The target is UDP-N-acetylmuramate--alanine ligase: MVRRSHFDPQRVREEIAIAAARMIAEDGLDYSTAKRKAARQVVGEARVEGAWLPDNDQIEEEIREYQALFQGESQPAVLRRLREIALDWMRRLEAFSPYLTGAVLNGTAGEHSDIHLQSFCDNPKEVAIYLLNANVQYDVSETRHFAARGYVETLSFLWRASRDDEPVGIHVALYDTDDLRGAVRADGRGRVSRANLQALQALLDENGATSSPN

The starting design is a 71-residue minibinder: QRLSASEVEALRASVSQEYDQYAIQRWKEFKEEHGIEVPFTAFYKIFDPNGPKGDEALEAALLSLYGDDDQ

This is the structural model for those sequences.
């Protein structure tokens, strides 16, 4: 018989969520990787039951708490700067129906965060041509479709607001216009998972006061 | 001064752009080689665009932070 332990599942879930939140807030790990590393940290080599793992909403709540306690003087300014860069790029990409998603939208972005955009147009090559014409070097990769319908191409590049600024990573996932209908309709759980240009502008006009989680 | 302030700034911009392009290439190669997700912004902070550094030290730091921990 291998090692036995007496874990309280709720207490274990909380400890994993706190550890994962720190990894995400400090270093920008993705949720899946942070959850696995945090689980290993808390329970070691013991097998972790599914009921002992926090869900992403619990981890997100812990990220907000961590940022308020330990990054409160810096994180709001970083978030606002990232949202302003995202708005600028959404204006540049307006012909391609851009949407903001991820940590910059939901308010948990920090100094290690990238900007994640989605474009919805029939000719995704036009987005790449736009970047080429703007002298932006980009990398092409495949990322998972938001509706789990396979993969889409994503264009990735660095952007500087000025030459003295540290650059930020920007990613534009390339969807077709048919995907837009699914994107708008499929979000029925009460959380806004993406924002168009007008929604981001409204969020910035509120001075970031809409960072409340759900 | 042989170069104007404007010319000095243009030279600095050109050097920064070259390092940014090199960082993109290294980021792509690292992602493809190791199959891990690293935020590009975070990669760039560890990547020193202004000086030489050993690829082994950079790789070890990134794998320790972002890689699957198989021990």
């Amino acid at each position: 018989m291998v090692r036995r332990s007496h874990f309280d599942p709720q207490r274990v879930r909380e400890e994993i969520a706190i550890a994962a939140a720190r990894m995400i807030a400090e270093d920008g790990l993705d949720y899946s990787t942070a959850k696995r590393k945090a689980a290993r940290q808390v329970v070691g080599e013991a097998r972790v039951e599914g009921a002992w793992l926090p869900d992403n909403d619990q981890i997100e709540e812990e990220i907000r708490e961590y940022q308020a306690l330990f990054q409160g003087e810096s994180q709001p300014a970083v978030l606002r700067r990232l949202r302003e860069i995202a708005l600028d790029w959404m204006r540049r990409l307006e012909a391609f129906s851009p949407y903001l998603t991820g940590a910059v939208l939901n308010g948990t972005a920090g100094e290690h965060s990238d900007i994640h955009l989605q474009s919805f147009c029939d000719n995704p090559k036009e987005v790449a041509i736009y970047l080429l014409n703007a002298n932006v070097q980009y990398d092409v990769s495949e990322t998972r479709h938001f509706a789990a319908r396979g993969y889409v191409e994503t264009l990735s590049f660095l952007w500087r607001a000025s030459r003295d600024d540290e650059p930020v990573g920007i990613h534009v996932a390339l969807y077709d216009t048919d995907d837009l209908r699914g994107a708008v309709r499929a979000d029925g759980r009460g959380r806004v998972s993406r924002a168009n240009l007008q929604a981001l502008q409204a969020l910035l006009d509120e001075n970031g006061a809409t960072s409340s989680p759900n | 001064q042989r170069l104007s302030a404007s010319e000095v700034e243009a030279l600095r911009a050109s050097v920064s752009q070259e390092y940014d392009q090199y960082a993109i290439q290294r980021w792509k190669e690292f992602k493809e080689e190791h199959g891990i997700e690293v935020p590009f912004t975070a990669f760039y902070k560890i990547f020193d665009p202004n000086g030489p550094k050993g690829d082994e030290a950079l790789e070890a730091a990134l794998l320790s932070l972002y890689g699957d921990d198989d021990q």

Binder helices 2 and 3 lie against target strands carrying Asp139, Phe157, Leu158 and His171, and against a target loop containing His112 and Asp114. Binder helix 4 and the tail reach a helical patch that includes target Asp27, Arg36, Lys37 and Arg40. Every structure here is predicted, and every outcome is computed rather than measured.

Each mutant is compared with the parent sequence, the best design so far. Substitutions are always in the binder.

## T41Y and L65V

Binder Thr41 rests against target His112 and hydrogen-bonds to Ser113, Asp114 and Gly169, while binder Leu65 touches target Asp27. Is binding up, down or flat after T41Y and L65V?

Predicted binding is sharply down, and neither substitution is kept. No reliable bound arrangement emerges. Tyrosine may be too bulky for the threonine's niche, but the two effects cannot be separated.

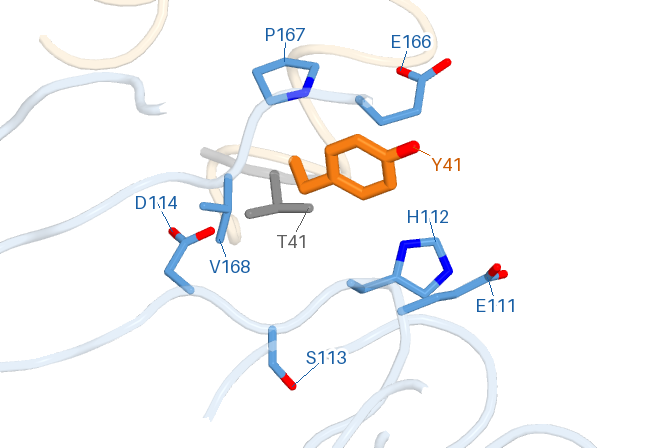
T41Y near target His112, Ser113 and Asp114, with the old side chain gray, the new one orange and target residues blue. Here and below, any dashes link polar atoms that lie close in one sampled model; the text counts only contacts that most of the models share.

## P39T

Binder Pro39, just before helix 3, touches target Gly28. What does P39T do to recognition of the target?

Modelled recognition suffers, so proline stays. Threonine hydrogen-bonds to the backbone of target His112 and touches Asp114, but binder Ser64 loses its backbone bond to target Lys37. Proline's rigidity may matter more than the added contacts.

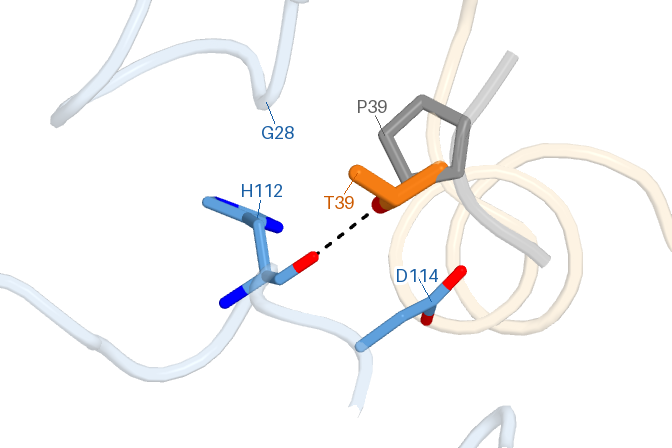
P39T with target Gly28, His112 and Asp114.

## E9L

Binder Glu9, in helix 1, only grazes target Arg163. How does E9L look for binding?

Unremarkable: predicted binding is about the same, and the parent sequence stands. Leucine makes no lasting target contact, suggesting that this position contributes little.

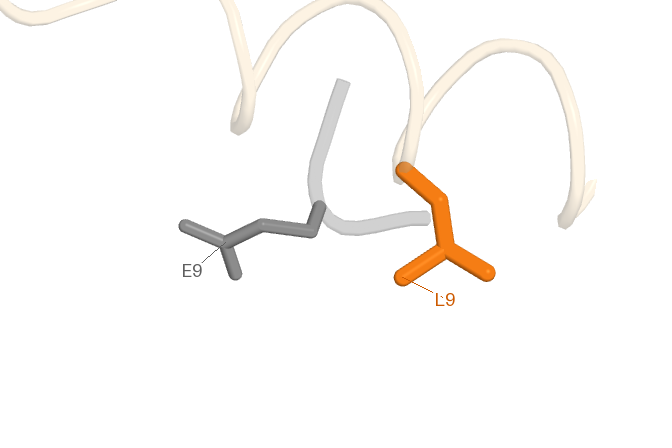
E9L, with the old binder overlaid on the new pose and no target residue near enough to draw.

## Y66I and G67E

Binder Tyr66, in helix 4, lies against target Asp27 and Leu29 and hydrogen-bonds to the Asp27 backbone. The backbone of binder Gly67 bonds to target Lys37. Does binding rise, fall or hold after Y66I and G67E?

It falls in the prediction, and both are dropped. Neither new residue keeps a steady hold on the target, and binder Ser64 also loses its bond to target Lys37. Replacing the flexible glycine may disturb the helix end, though isoleucine could contribute too.

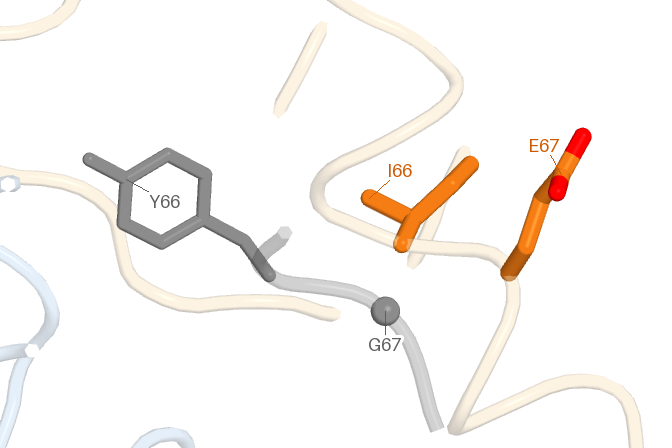
Y66I and G67E, with the old binder overlaid on the new pose and no target residue within drawing range.

## W27E and G67Q

Binder Trp27, in helix 2, covers target Ser156 and His171, while binder Gly67 bonds through its backbone to target Lys37. How do W27E and G67Q affect recognition?

Predicted recognition suffers badly, so the parent sequence stays. The mutant cannot be placed on the target with confidence. Losing the broad aromatic surface, the glycine's flexibility, or both could be responsible.

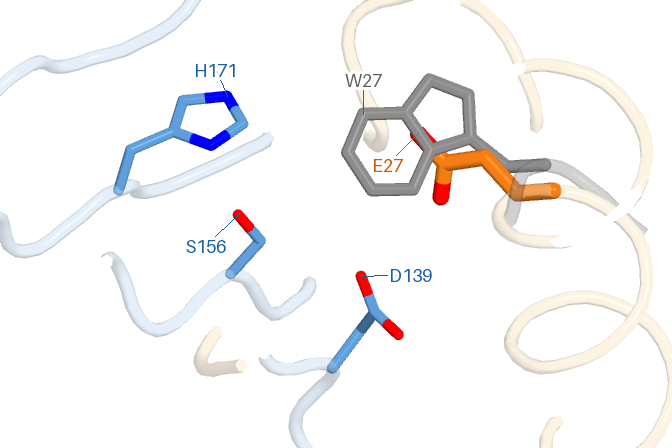
W27E laid onto the earlier design's pose, beside target Asp139, Ser156 and His171.

## F40L

Binder Phe40, in helix 3, sits against target Phe157, Leu158 and Gly169, with a backbone hydrogen bond to Asp114. What is the outlook for binding with F40L?

Promising: predicted binding improves, and F40L enters the parent sequence. Leucine keeps those contacts and adds target His171. Its smaller, branched side chain probably fits this largely hydrophobic patch better than a flat ring.

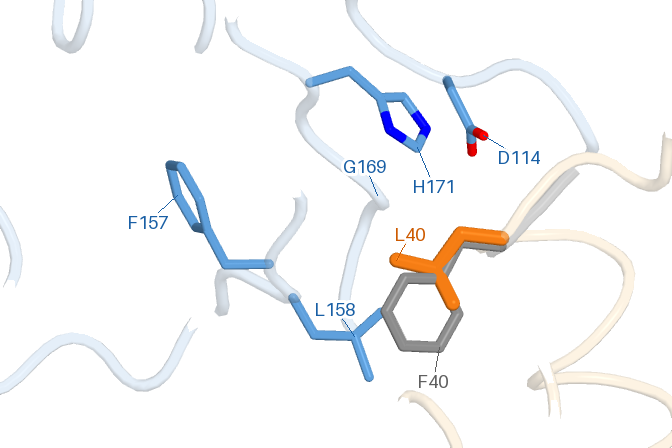
F40L among target Asp114, Phe157, Leu158, Gly169 and His171.

## K45L and L65R

Binder Lys45, in helix 3, touches target His112, and binder Leu65, in helix 4, touches target Asp27. Up, down or flat: where does binding go with K45L and L65R?

Far down, by prediction, and neither is retained. With no trustworthy complex, contacts cannot explain the result. Removing a charge at one site or replacing a hydrophobic side chain at the other could each be costly.

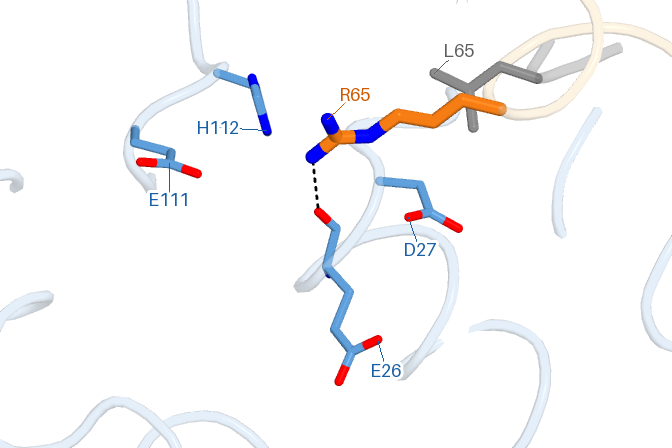
L65R with target Glu26, Asp27, Glu111 and His112.

## D68W

Binder Asp68, in the tail, forms a salt bridge with target Arg36. What effect does D68W have on recognition?

Computed recognition looks essentially the same, so aspartate stays. Tryptophan lies against target Arg36 and Lys37, and this packing may offset the lost charge pair.

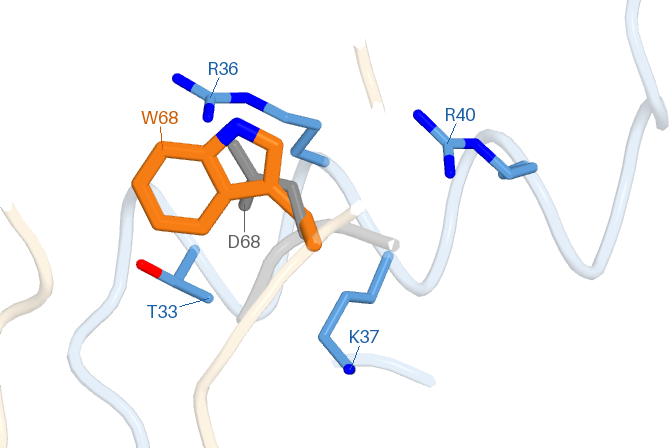
D68W beside target Thr33, Arg36, Lys37 and Arg40.

## I24L and P49E

Binder Ile24, in helix 2, contacts target Asp139, Phe157 and Leu158. Binder Pro49, in helix 3, has no regular target partner. How does binding fare with I24L and P49E?

It is predicted to improve, and both join the parent sequence. Binder Leu24 meets target Tyr138, Asp139 and Phe157, while binder Glu49 stays off the interface. Leucine may suit the strand surface better, or replacing proline may help the helix; neither is tested alone.

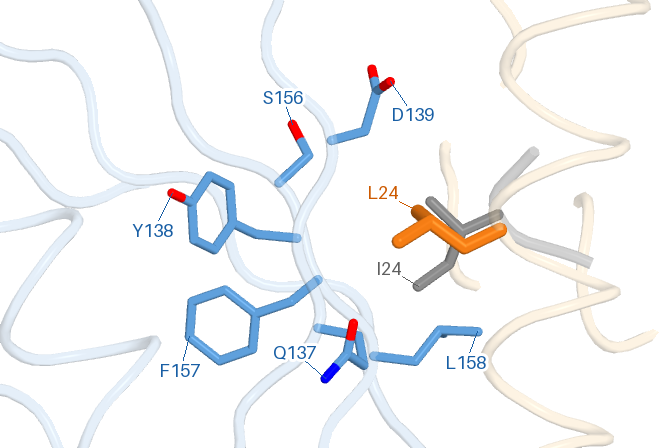
I24L near target Tyr138, Asp139, Phe157 and Leu158.

## V15G and A42L

Binder Val15, in a loop, brushes target Arg160 and Arg163. Binder Ala42, in helix 3, just reaches target Gly28 and His112. Is binding higher, lower or level after V15G and A42L?

Higher in the prediction, and both are carried forward. Glycine has no persistent target contact, while leucine settles against target Gly28 and His112. Binder Leu65 also gains contacts with target Leu29 and Lys37, and binder Asp70 pairs with target Arg40. Leucine plausibly fills a gap, although a freer loop could also help.

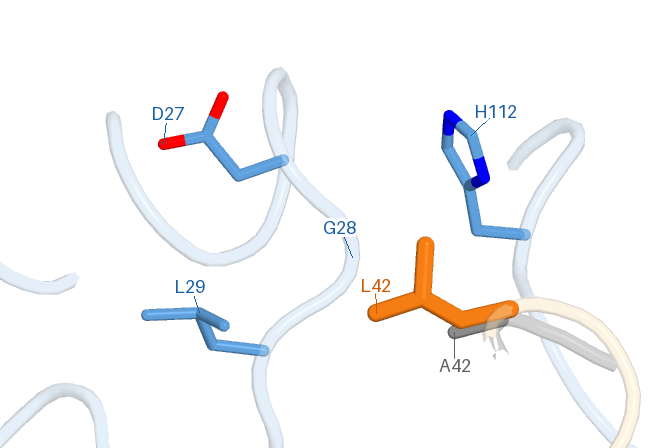
A42L with target Asp27, Gly28, Leu29 and His112.

## Q17T and K28H

In helix 2, binder Gln17 skims target Asn135, and binder Lys28 forms a salt bridge with target Asp139. How does recognition respond to Q17T and K28H?

Modelled recognition hardly changes, and neither is kept. Threonine makes no stable target contact, while histidine hydrogen-bonds to target Asp139, perhaps standing in for the salt bridge.

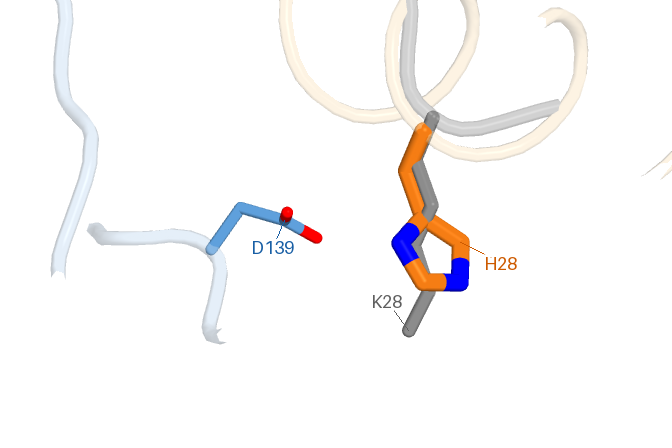
K28H beside target Asp139.

## K53Q and Y66F

Binder Lys53, in helix 3, has no lasting target contact. Binder Tyr66 now touches target Leu29 and Thr33 and hydrogen-bonds to Asp30. How do K53Q and Y66F look for binding?

Neutral: expected binding is similar, and the parent sequence stands. Glutamine stays off the interface. Phenylalanine keeps the packing, and its backbone bonds to target Arg36, so the tyrosine hydroxyl appears dispensable.

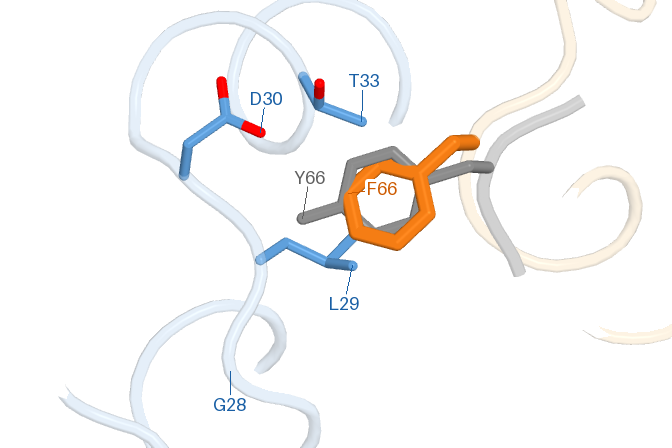
Y66F with target Gly28, Leu29, Asp30 and Thr33.

## Y66L

Binder Tyr66 still meets target Leu29, Asp30 and Thr33. Is binding up, down or flat after Y66L?

Predicted binding is flat, and tyrosine stays. Leucine only brushes target Thr33, Arg36 and Lys37, so even the ring seems optional. This casts suspicion on G67E in the earlier pairing with Y66I, though both the side chain and the parent sequence differ.

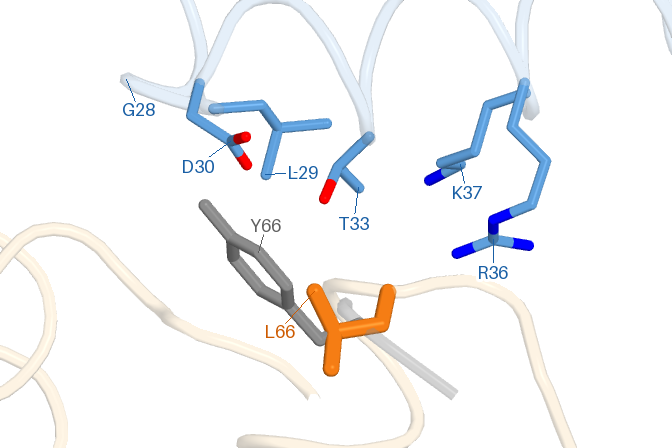
Y66L near target Leu29, Asp30, Thr33, Arg36 and Lys37.

## T41L and L65I

Binder Thr41 touches target His112 and hydrogen-bonds to Ser113, Asp114 and Gly169. Binder Leu65 touches target Asp27 and Leu29, with a backbone bond to Lys37. What do T41L and L65I do to recognition?

It looks essentially the same in the model, so neither is adopted. Binder Leu41 rests against target His112 and Pro167 and keeps the backbone bond to Asp114. Binder Ile65 retains only the bond to target Lys37. New packing may compensate for lost hydrogen bonds, consistent with bulk being a problem for T41Y.

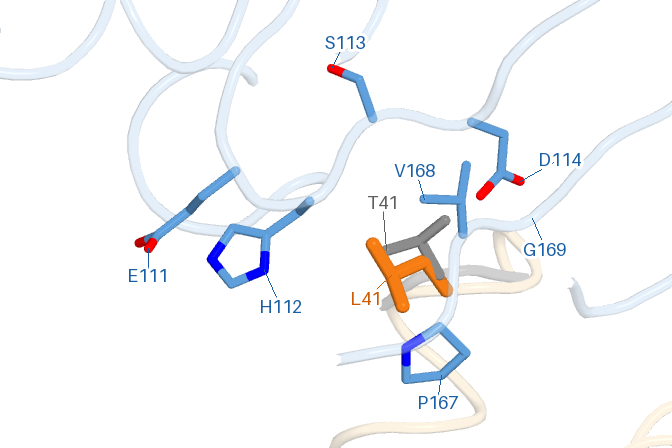
T41L among target His112, Ser113, Asp114, Pro167 and Gly169.

## Q21F

Binder Gln21, in helix 2, leans on target Gln137. What are the prospects for binding with Q21F?

Unremarkable, with predicted binding about unchanged, so glutamine stays. Phenylalanine meets the same target residue and apparently finds no extra hydrophobic surface to use.

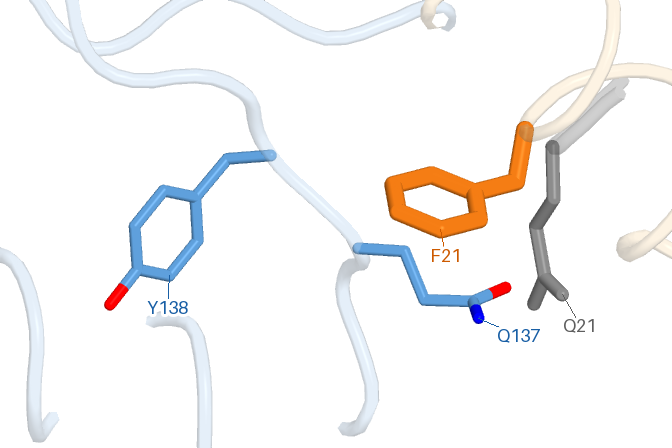
Q21F beside target Gln137 and Tyr138.

## D70E

Binder Asp70, in the tail, forms a salt bridge with target Arg40 but lies near the like-charged target Glu45. Does binding rise, fall or hold after D70E?

It holds in the prediction, and the parent sequence stays. Glutamate makes no persistent target contact. Nearby repulsion may leave the original salt bridge worth little.

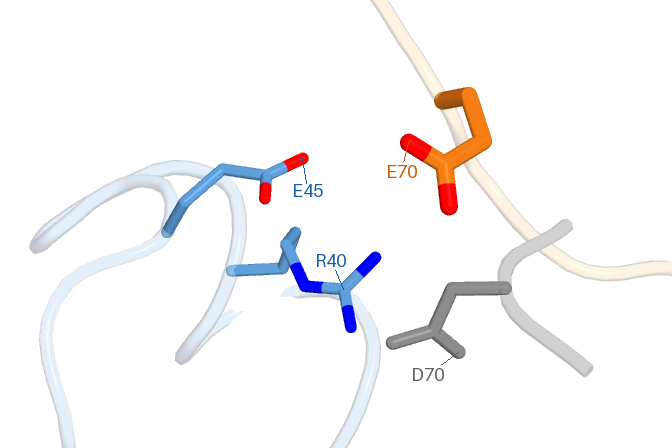
D70E near target Arg40 and Glu45, with the old binder overlaid on the new pose.

## D70Y

Binder Asp70 again starts out paired with target Arg40 and close to Glu45. How does D70Y affect recognition?

Predicted recognition is much the same, and the substitution is not kept. Tyrosine only grazes target Thr33 and Arg36, again suggesting that this tail position adds little.

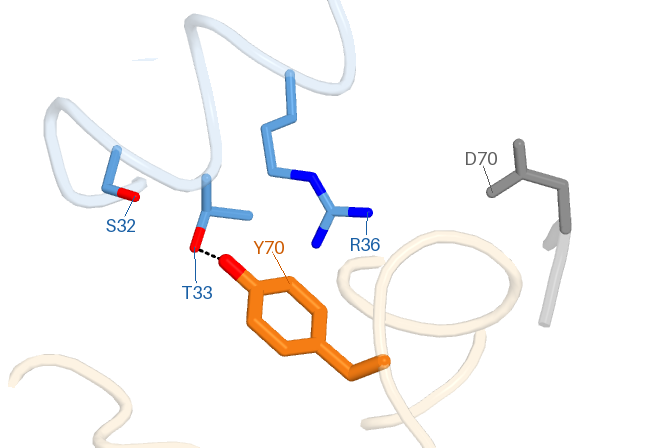
D70Y near target Ser32, Thr33 and Arg36, with the old binder overlaid on the new pose.

## What the predictions favor

The best design carries V15G, I24L, F40L, A42L and P49E. Its interface is confidently modelled, and it is predicted to bind far better than the start.

Its sequence is: QRLSASEVEALRASGSQEYDQYALQRWKEFKEEHGIEVPLTLFYKIFDENGPKGDEALEAALLSLYGDDDQ

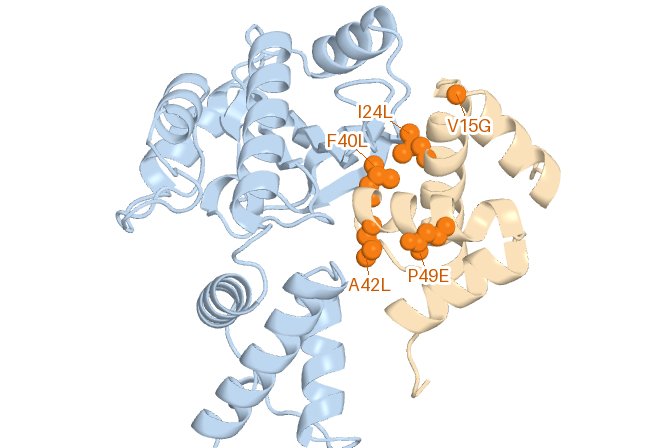
The final complex, with the target pale blue, the binder pale orange and side chains that differ from the start as orange spheres.

The predictions favor medium-sized hydrophobic side chains where binder helices 2 and 3 meet the target. Binder Leu40, against target Phe157, Leu158 and His171, has the clearest support. Binder Leu24 and Leu42 fit the pattern, though each arrives with a second substitution.

Around them, the favored design keeps binder Trp27 over target Ser156 and His171, with proline at binder position 39 and threonine at 41, where leucine also appears acceptable. The backbones of binder residues 40 and 41 bond to target Asp114, and binder position 28 offers target Asp139 a polar partner. Binder Asp20 and Tyr44 engage target Arg160, but their importance is untested.

The predictions argue against threonine at binder position 39. Paired substitutions also suggest caution with a bulky ring at 41, a charge at 27 or 65, valine at 65, and replacing Lys45 or Gly67. The single substitutions at binder positions 9, 21, 66, 68 and 70 leave predicted binding about the same, so a close fit at the center appears to matter more than side-chain contacts at the edges.